Researcher: This site on Pseudomonas oligoribonuclease mixes greasy side chains with charges and backbone polar groups, so a binder must cover the former without stranding the latter away from water.

The target sequence is: MTRSQRRLPWLDLETTGFTELFDRRVYEHRILEIGAVVTDEHFTVLASTSIVIQQPMVRVLELSDEAVTRMHTNNGLFDEVVKSFTTLKAAEHQLIQFYRQNGVSKKVEPLCGSGIHFDRMFIEAQMPELHDFLYYRNLDISSVKEFLKTVSPSFEPSKRQQHRALPDILESVAEAKTYRALLAPLLEQD

The starting nanobody is: QVQLQESGGGLVQPGSSLRLSCAASGFTFSKYAMHWVRQAPGKGPEWVSIIFASGNKTNYATSVKGRFSISRDNPSKTLYLQMNSLRPEDSAVYYCARSDPDDENFLQTFEQGEYRGQGTQVTVSS

Predicted structure:
Amino acid sequence: MTRSQRRLPWLDLETTGFTELFDRRVYEHRILEIGAVVTDEHFTVLASTSIVIQQPMVRVLELSDEAVTRMHTNNGLFDEVVKSFTTLKAAEHQLIQFYRQNGVSKKVEPLCGSGIHFDRMFIEAQMPELHDFLYYRNLDISSVKEFLKTVSPSFEPSKRQQHRALPDILESVAEAKTYRALLAPLLEQD
Amino acid sequence: QVQLQESGGGLVQPGSSLRLSCAASGFTFSKYAMHWVRQAPGKGPEWVSIIFASGNKTNYATSVKGRFSISRDNPSKTLYLQMNSLRPEDSAVYYCARSDPDDENFLQTFEQGEYRGQGTQVTVSS
């Protein structure tokens, strides 16, 4: 019997705001963009997609503070939100289909990303079908970074955060490859 | 009945400035956010700018930020767009449009025509 290659789901969200856990504002804030990637267990990118979400521009600007407004104006995301015809519900179904088409099985592999607990809050509140599709465990690259800092406090990998969902999740995948390369010699014993 | 009338367009050379005006009637102008939208021949509508009902918050499409300035005068029920450093790609019919706060697809609603004017032509050519 041939063992299947693992297919890991990666996800990042761009939103009108990003505040504390259990803040009621998570339910009021809106998802603007979804970036998704499928990798193997070596963090090789196998597929990627980006979906910009249709949102009412008045609500988007109302919910976005000055820093968020400046960021999403300058990186072009607000321009794309105005043009989008993709509802959040349609994007949710497209994302599940994207994962299935690229070999991700329902409730099998952890959801991968950086600071994924914030993304999980939005997913649980606003994308219940995606929530039901995803496994409950996380592979959170920010936690790995924090662990490595306990060994080397000056450890600081270089990152260019563009605050666009697909570029940012691809940087997280690249960061994960770095951590895998660092740790693999210690565990493989070959 | 919502009525919006744009004016101030024309034929200008690159680098020129124009100021567009939009006279509003048939609704409580001061209660609504307002937009400028432009449409070049053969293309879909392109959002340009928004101003909130009180005038306290504005935003711009990336293509015009730093060159265009939106303003409003609520007592006179007039919306303005100051356009500086005009480029050939700014050539379009410019519309003012009223926004409903919960309209999920503003540009689709804009195309239906109920809450916009008839437009004013801006042509930037050497």

Modeller: Every structure and binding effect here is computed, not measured. Numbering is sequential along each chain, and residues are the binder's unless I call them the target's. Each trial is compared with the baseline, the best design so far.

Researcher: In CDR3, do aspartate in place of Glu104 and tyrosine in place of Gln108 loosen the hold?

Modeller: Yes, the predicted hold is reduced. Glu104 pairs with target Arg30 and rests against target Pro56, while Gln108 has no steady partner. The variant has no reliable placement. Shorter aspartate may miss the arginine, but neither swap is isolated.

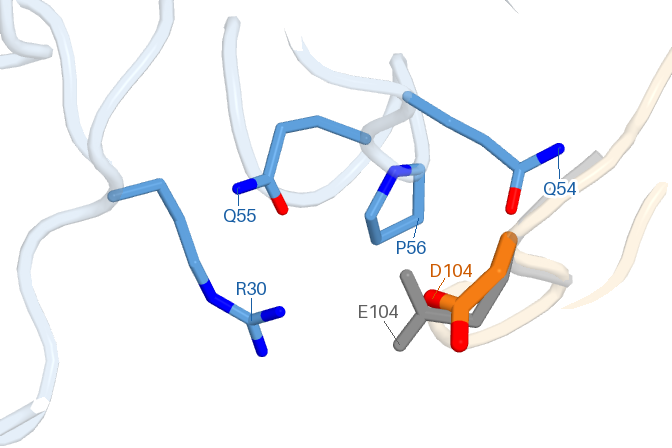
Aspartate in place of Glu104 near target Arg30 and Pro56, with the old side chain gray, the new orange and target residues blue. Each close-up shows one of several predicted models, with close polar atoms joined by dashes; the text goes by what most predictions agree on, which may be fewer bonds.

Researcher: Which way does binding move with glycine in place of Asn105 and leucine in place of Gln108?

Modeller: Downward, by prediction. Asn105 lies against target Gln54 and Phe85, and the variant's contacts are uncertain. Glycine removes that side chain and may slacken CDR3, though leucine could contribute.

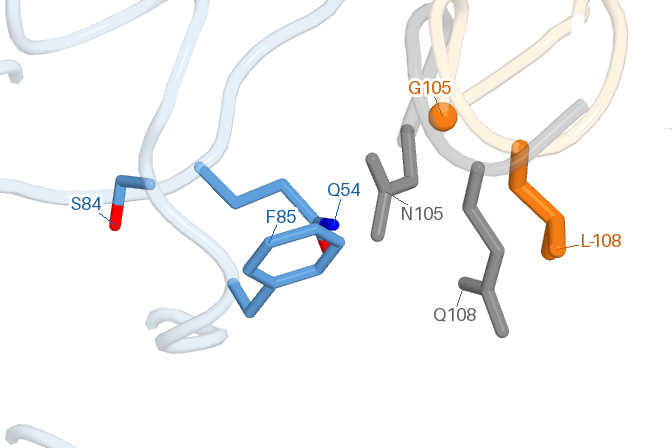
Glycine in place of Asn105 and leucine in place of Gln108, near target Gln54 and Phe85.

Researcher: Up, down or flat: aspartate in place of CDR2's Asn59, with serine in place of CDR3's Asp102?

Modeller: Down, as modelled. Asn59 touches target Leu61 and hydrogen-bonds to target Thr73; Asp102 forms a salt bridge with target Arg59. No clear arrangement emerges afterward. Either losing the bridge or putting charge beside leucine could be costly.

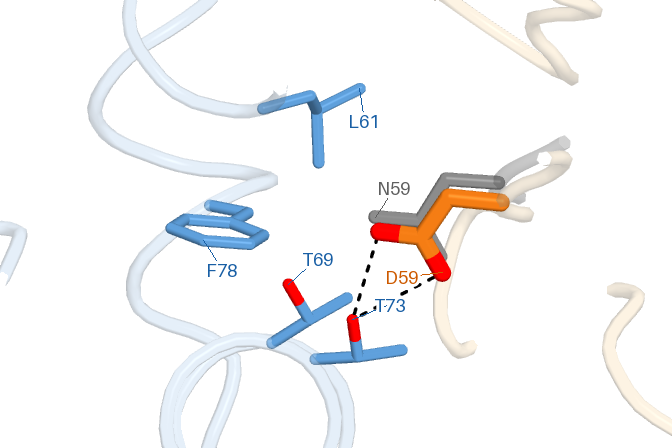
Aspartate in place of Asn59, near target Leu61 and Thr73.

Researcher: Are valine in place of Ile50 and tyrosine in place of Phe52, both in CDR2, favourable?

Modeller: No, they are predicted to be unfavourable. Both original residues meet target Leu61, and Phe52 also reaches target Glu62. The variant's position is unresolved; trimming one side chain while enlarging the other may spoil the fit.

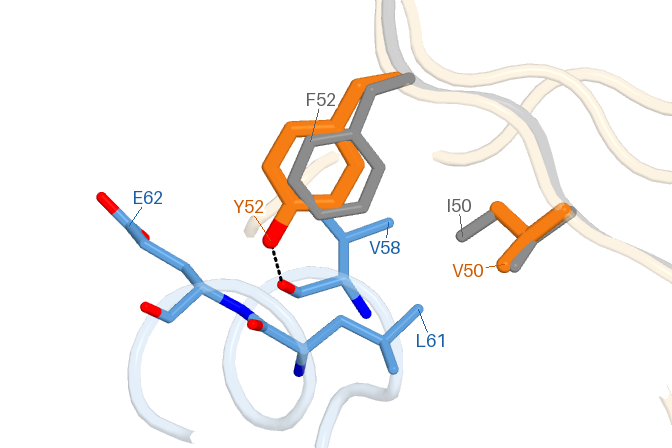
Valine in place of Ile50 and tyrosine in place of Phe52, near target Leu61.

Researcher: Classify tyrosine in place of Asn59: affinity-enhancing, affinity-reducing or neutral?

Modeller: Affinity-reducing, by prediction. Asparagine's contacts with target Leu61 and Thr73 give way to an uncertain interface. The ring may be too large here.

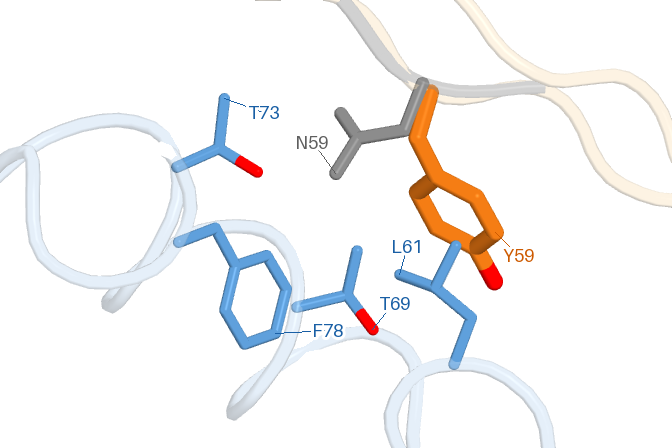
Tyrosine in place of Asn59, near target Leu61, Thr73 and Phe78.

Researcher: Does leucine in place of Phe52 reduce the hold?

Modeller: No, the predicted hold becomes far firmer, and this becomes the baseline. Phenylalanine touches target Leu61 and Glu62, whereas leucine touches target Val58 and Leu61. Ile50 also gains target Met57, and Glu104 gains target Gln54. A smaller hydrophobic side chain probably lets the binder settle better against this helix.

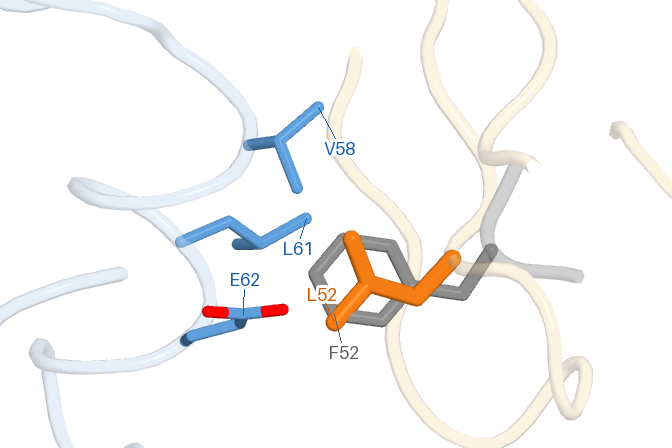
Leucine in place of Phe52, near target Val58, Leu61 and Glu62.

Researcher: Where does binding go with isoleucine in place of CDR3's Leu107?

Modeller: Downward, as computed. Leucine spans target Val82 and Lys83; isoleucine keeps only the valine, perhaps because it branches nearer the backbone. A new hydrogen bond from Asn105 to the backbone of target Ser84 does not compensate.

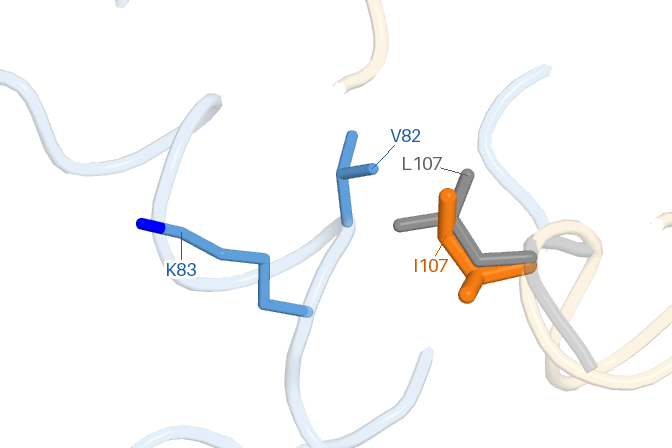
Isoleucine in place of Leu107, near target Val82 and Lys83.

Researcher: Up, down or flat for isoleucine in place of CDR1's Ala33?

Modeller: Sharply down, by prediction. Alanine's methyl sits against target Val58, and with isoleucine the binder cannot be placed reliably. That suggests little spare room.

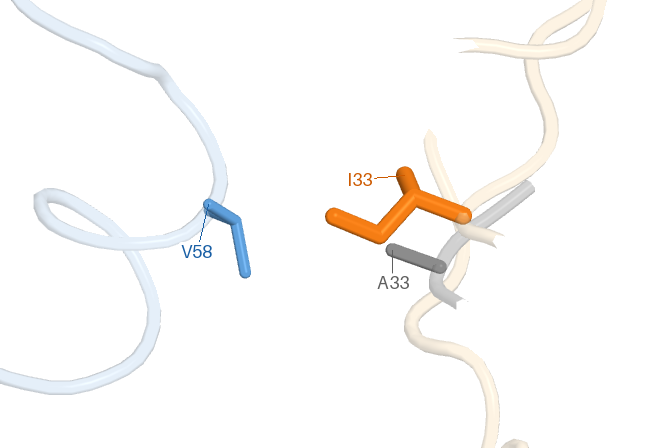
Isoleucine in place of Ala33, near target Val58.

Researcher: Is threonine in place of Glu104 favourable?

Modeller: About neutral, as modelled, so glutamate stays. In this baseline it touches target Gln54 and Pro56 without its earlier salt bridge. Threonine keeps both, adds target Gln55 and hydrogen-bonds to target Gln54. The charge seems dispensable, and the extra contacts bring no evident gain.

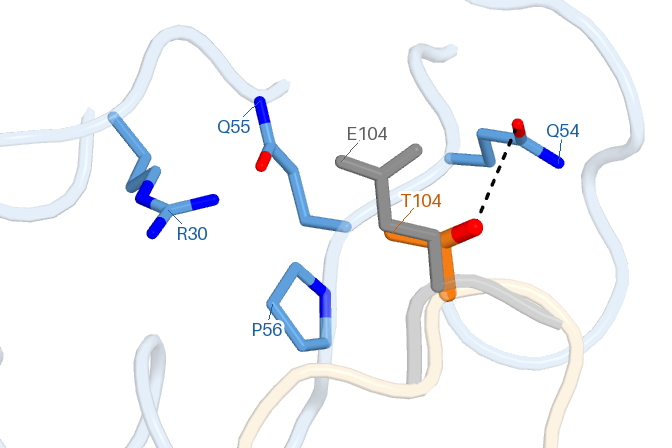
Threonine in place of Glu104, near target Gln54, Gln55 and Pro56.

Researcher: How would you classify glutamate in place of Lys57 with tyrosine in place of Asn59, both in CDR2?

Modeller: Strongly affinity-reducing, by prediction. Lys57 hydrogen-bonds to the target backbone at Leu61 and Ser64, and Asn59 to target Thr73. The variant finds no dependable arrangement. Glutamate cannot donate those backbone bonds, but tyrosine is already unfavourable alone on the starting design, so both may matter.

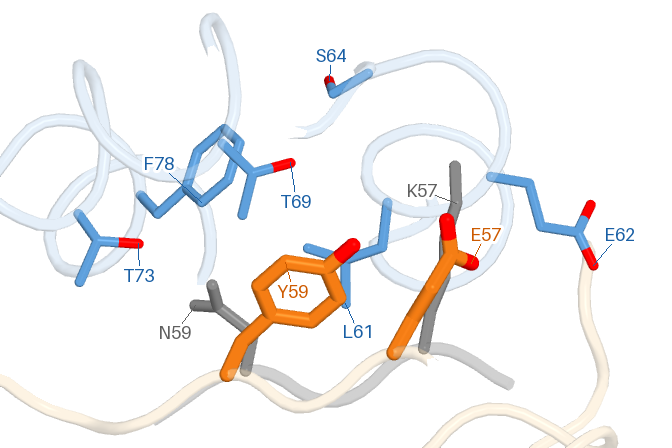
Glutamate in place of Lys57 and tyrosine in place of Asn59, near target Leu61, Ser64 and Thr73.

Researcher: Do leucine in place of Lys57 and aspartate in place of CDR3's Pro101 weaken the hold?

Modeller: Yes, the predicted hold is greatly reduced, and the new contacts are unclear. Leucine lacks the amino group that bonds to the target backbone, while Pro101 only grazes target Pro56, Val58 and Arg59. This trial cannot separate the swaps.

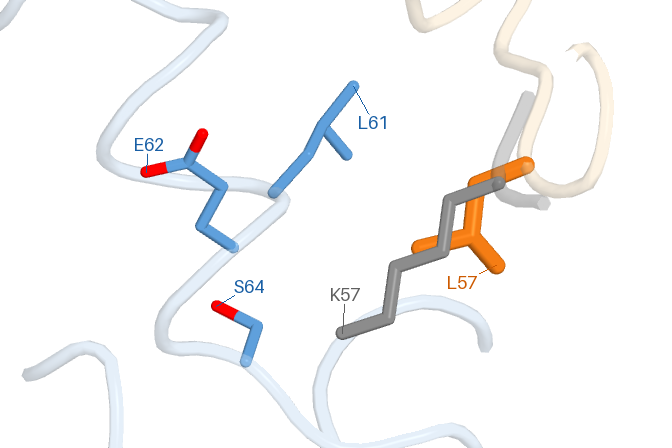
Leucine in place of Lys57, near target Leu61, Glu62 and Ser64.

Researcher: Which way does binding move with aspartate in place of Pro101 and proline in place of Glu104?

Modeller: Predicted binding stays about flat, so neither is kept. Asp101 meets target Val58 but sits near the like charge of target Glu62. Pro104 retains target Gln54 and Pro56 and adds target Gln55. Tolerance of Asp101 here suggests that losing Lys57 drives the previous result.

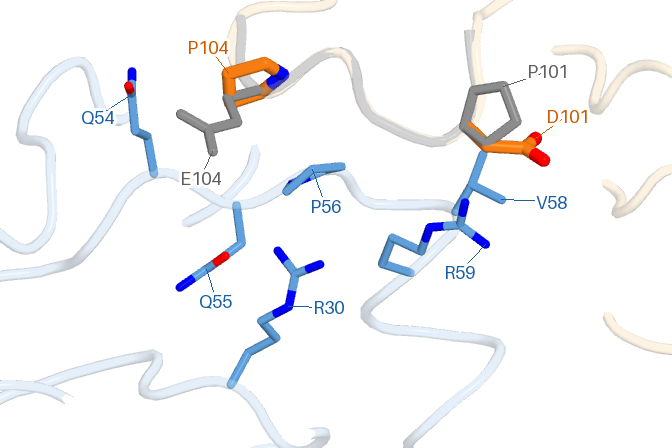
Aspartate in place of Pro101 and proline in place of Glu104, near target Gln54, Pro56 and Val58.

Researcher: Up, down or flat with isoleucine in place of Leu52?

Modeller: Down, as computed. Leucine reaches target Val58 and Leu61; isoleucine keeps only the latter, and Asn59 loses its own contact with that residue. These side chains are isomers, so shape is the likely cause.

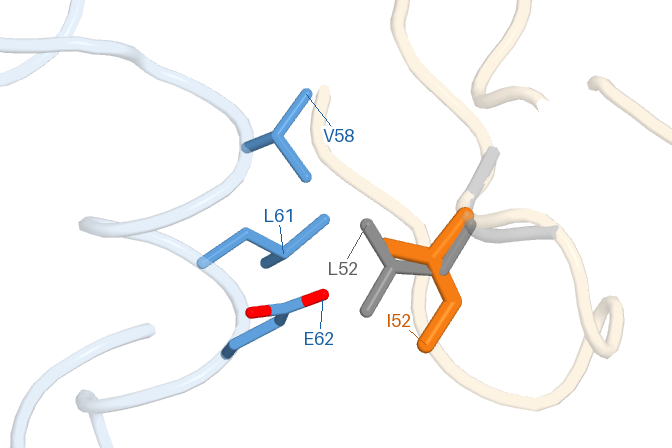
Isoleucine in place of Leu52, near target Val58 and Leu61.

Researcher: Is tryptophan in place of Lys57, with leucine in place of CDR3's Ser99, favourable?

Modeller: No, it is predicted to be very unfavourable. Lys57 bonds to the target backbone and Ser99 just brushes target Val58, whereas the variant has no convincing placement. Lost hydrogen bonds, crowding or both could explain it.

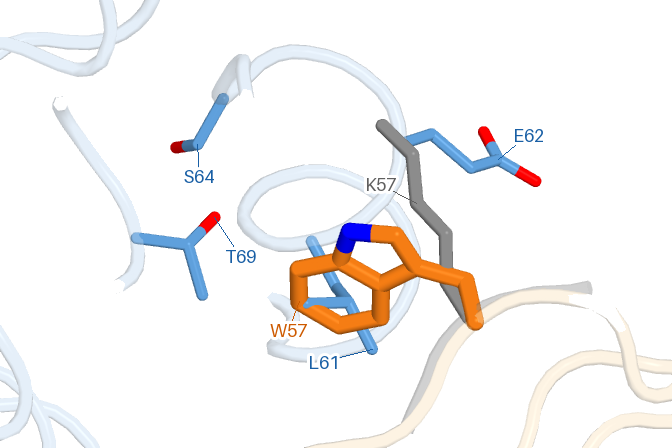
Tryptophan in place of Lys57, overlaid on the baseline's pose near target Leu61 and Ser64.

Researcher: Classify leucine in place of Ile50 with serine in place of Thr58, both in CDR2.

Modeller: Strongly affinity-enhancing, by prediction, and both enter the baseline. Leu50 touches target Met57, Val58 and Leu61, as isoleucine does. Ser58, like threonine, skims target Leu61, and now also target Thr69. Framework Trp47 gains target Met57 and Phe78, and Asn59 gains that phenylalanine too. Meanwhile Asn59 loses its bond to target Thr73, Leu52 leaves target Val58, and framework Thr62 loses packing against target Asp79. Better hydrophobic seating may outweigh those losses, but neither swap can take sole credit.

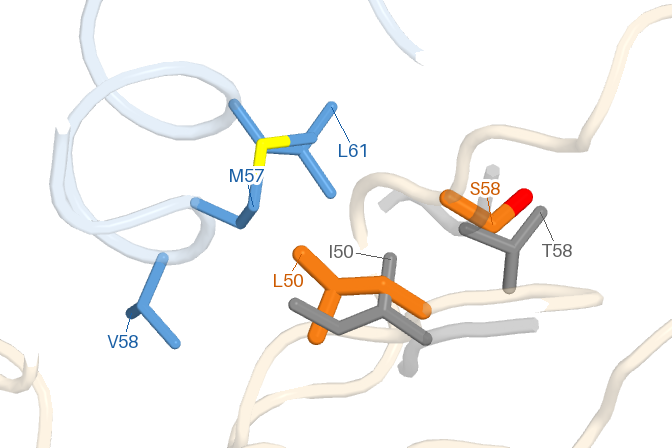
Leucine in place of Ile50 and serine in place of Thr58, near target Met57, Val58 and Leu61.

Researcher: Does tryptophan in place of Asp102 reduce the hold?

Modeller: Yes, the modelled hold is reduced. The salt bridge to target Arg59 becomes simple packing. Phe106 gains target Val82, but Trp47 loses target Met57 and Phe78, and Leu107 loses target Lys83. The ring appears to shift the wider interface as well as removing a charge pair.

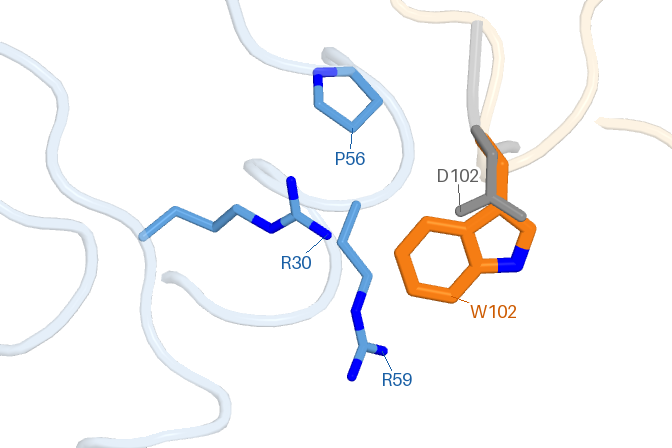
Tryptophan in place of Asp102, near target Arg30, Pro56 and Arg59.

Researcher: Which direction does binding take with tyrosine in place of Leu52?

Modeller: Steeply downward, by prediction. Leu52 now rests against target Leu61 and Glu62, and tyrosine leaves the complex unresolved. As with phenylalanine, an aromatic ring seems too bulky here.

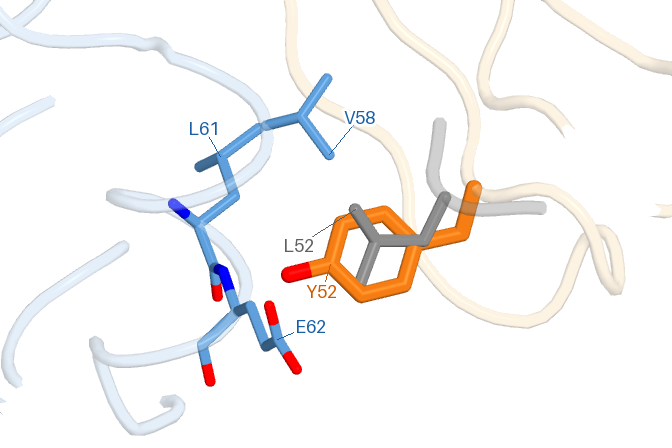
Tyrosine in place of Leu52, near target Val58, Leu61 and Glu62.

Researcher: Which design is best overall?

Modeller: The one carrying Leu50, Leu52 and Ser58, which is predicted to bind far better than the start, with a confidently modelled interface.

Its sequence is: QVQLQESGGGLVQPGSSLRLSCAASGFTFSKYAMHWVRQAPGKGPEWVSLILASGNKSNYATSVKGRFSISRDNPSKTLYLQMNSLRPEDSAVYYCARSDPDDENFLQTFEQGEYRGQGTQVTVSS

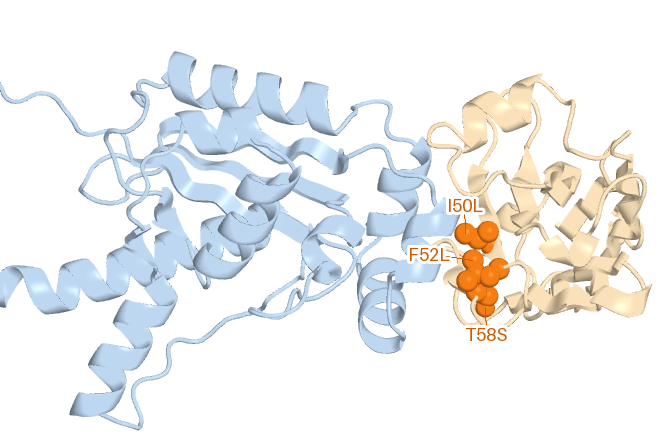
The whole final complex, target pale blue and binder pale orange, with side chains differing from the start as orange spheres.

Researcher: What does this target want from a binder?

Modeller: The predictions favour closely fitted hydrophobic contact with target Met57, Val58, Leu61, Phe78 and Val82. That comes from small Ala33, aromatic Trp47 and leucines at 50, 52 and 107, although Leu50 is only seen together with Ser58.

Around that core, they favour Lys57 donating hydrogen bonds to the target backbone, compact neutral Asn59, and acidic Asp102 facing target Arg59. Thr62 hydrogen-bonds to target Thr73 and Asp79, but no trial varies it. Position 104 is more forgiving, accepting threonine, or proline alongside Asp101.

They argue against aromatic rings at 52, 59 and 102, extra bulk at 33, isoleucine at 52 or 107, and probably replacing Lys57. On this surface, a side chain's shape appears to matter as much as its greasiness.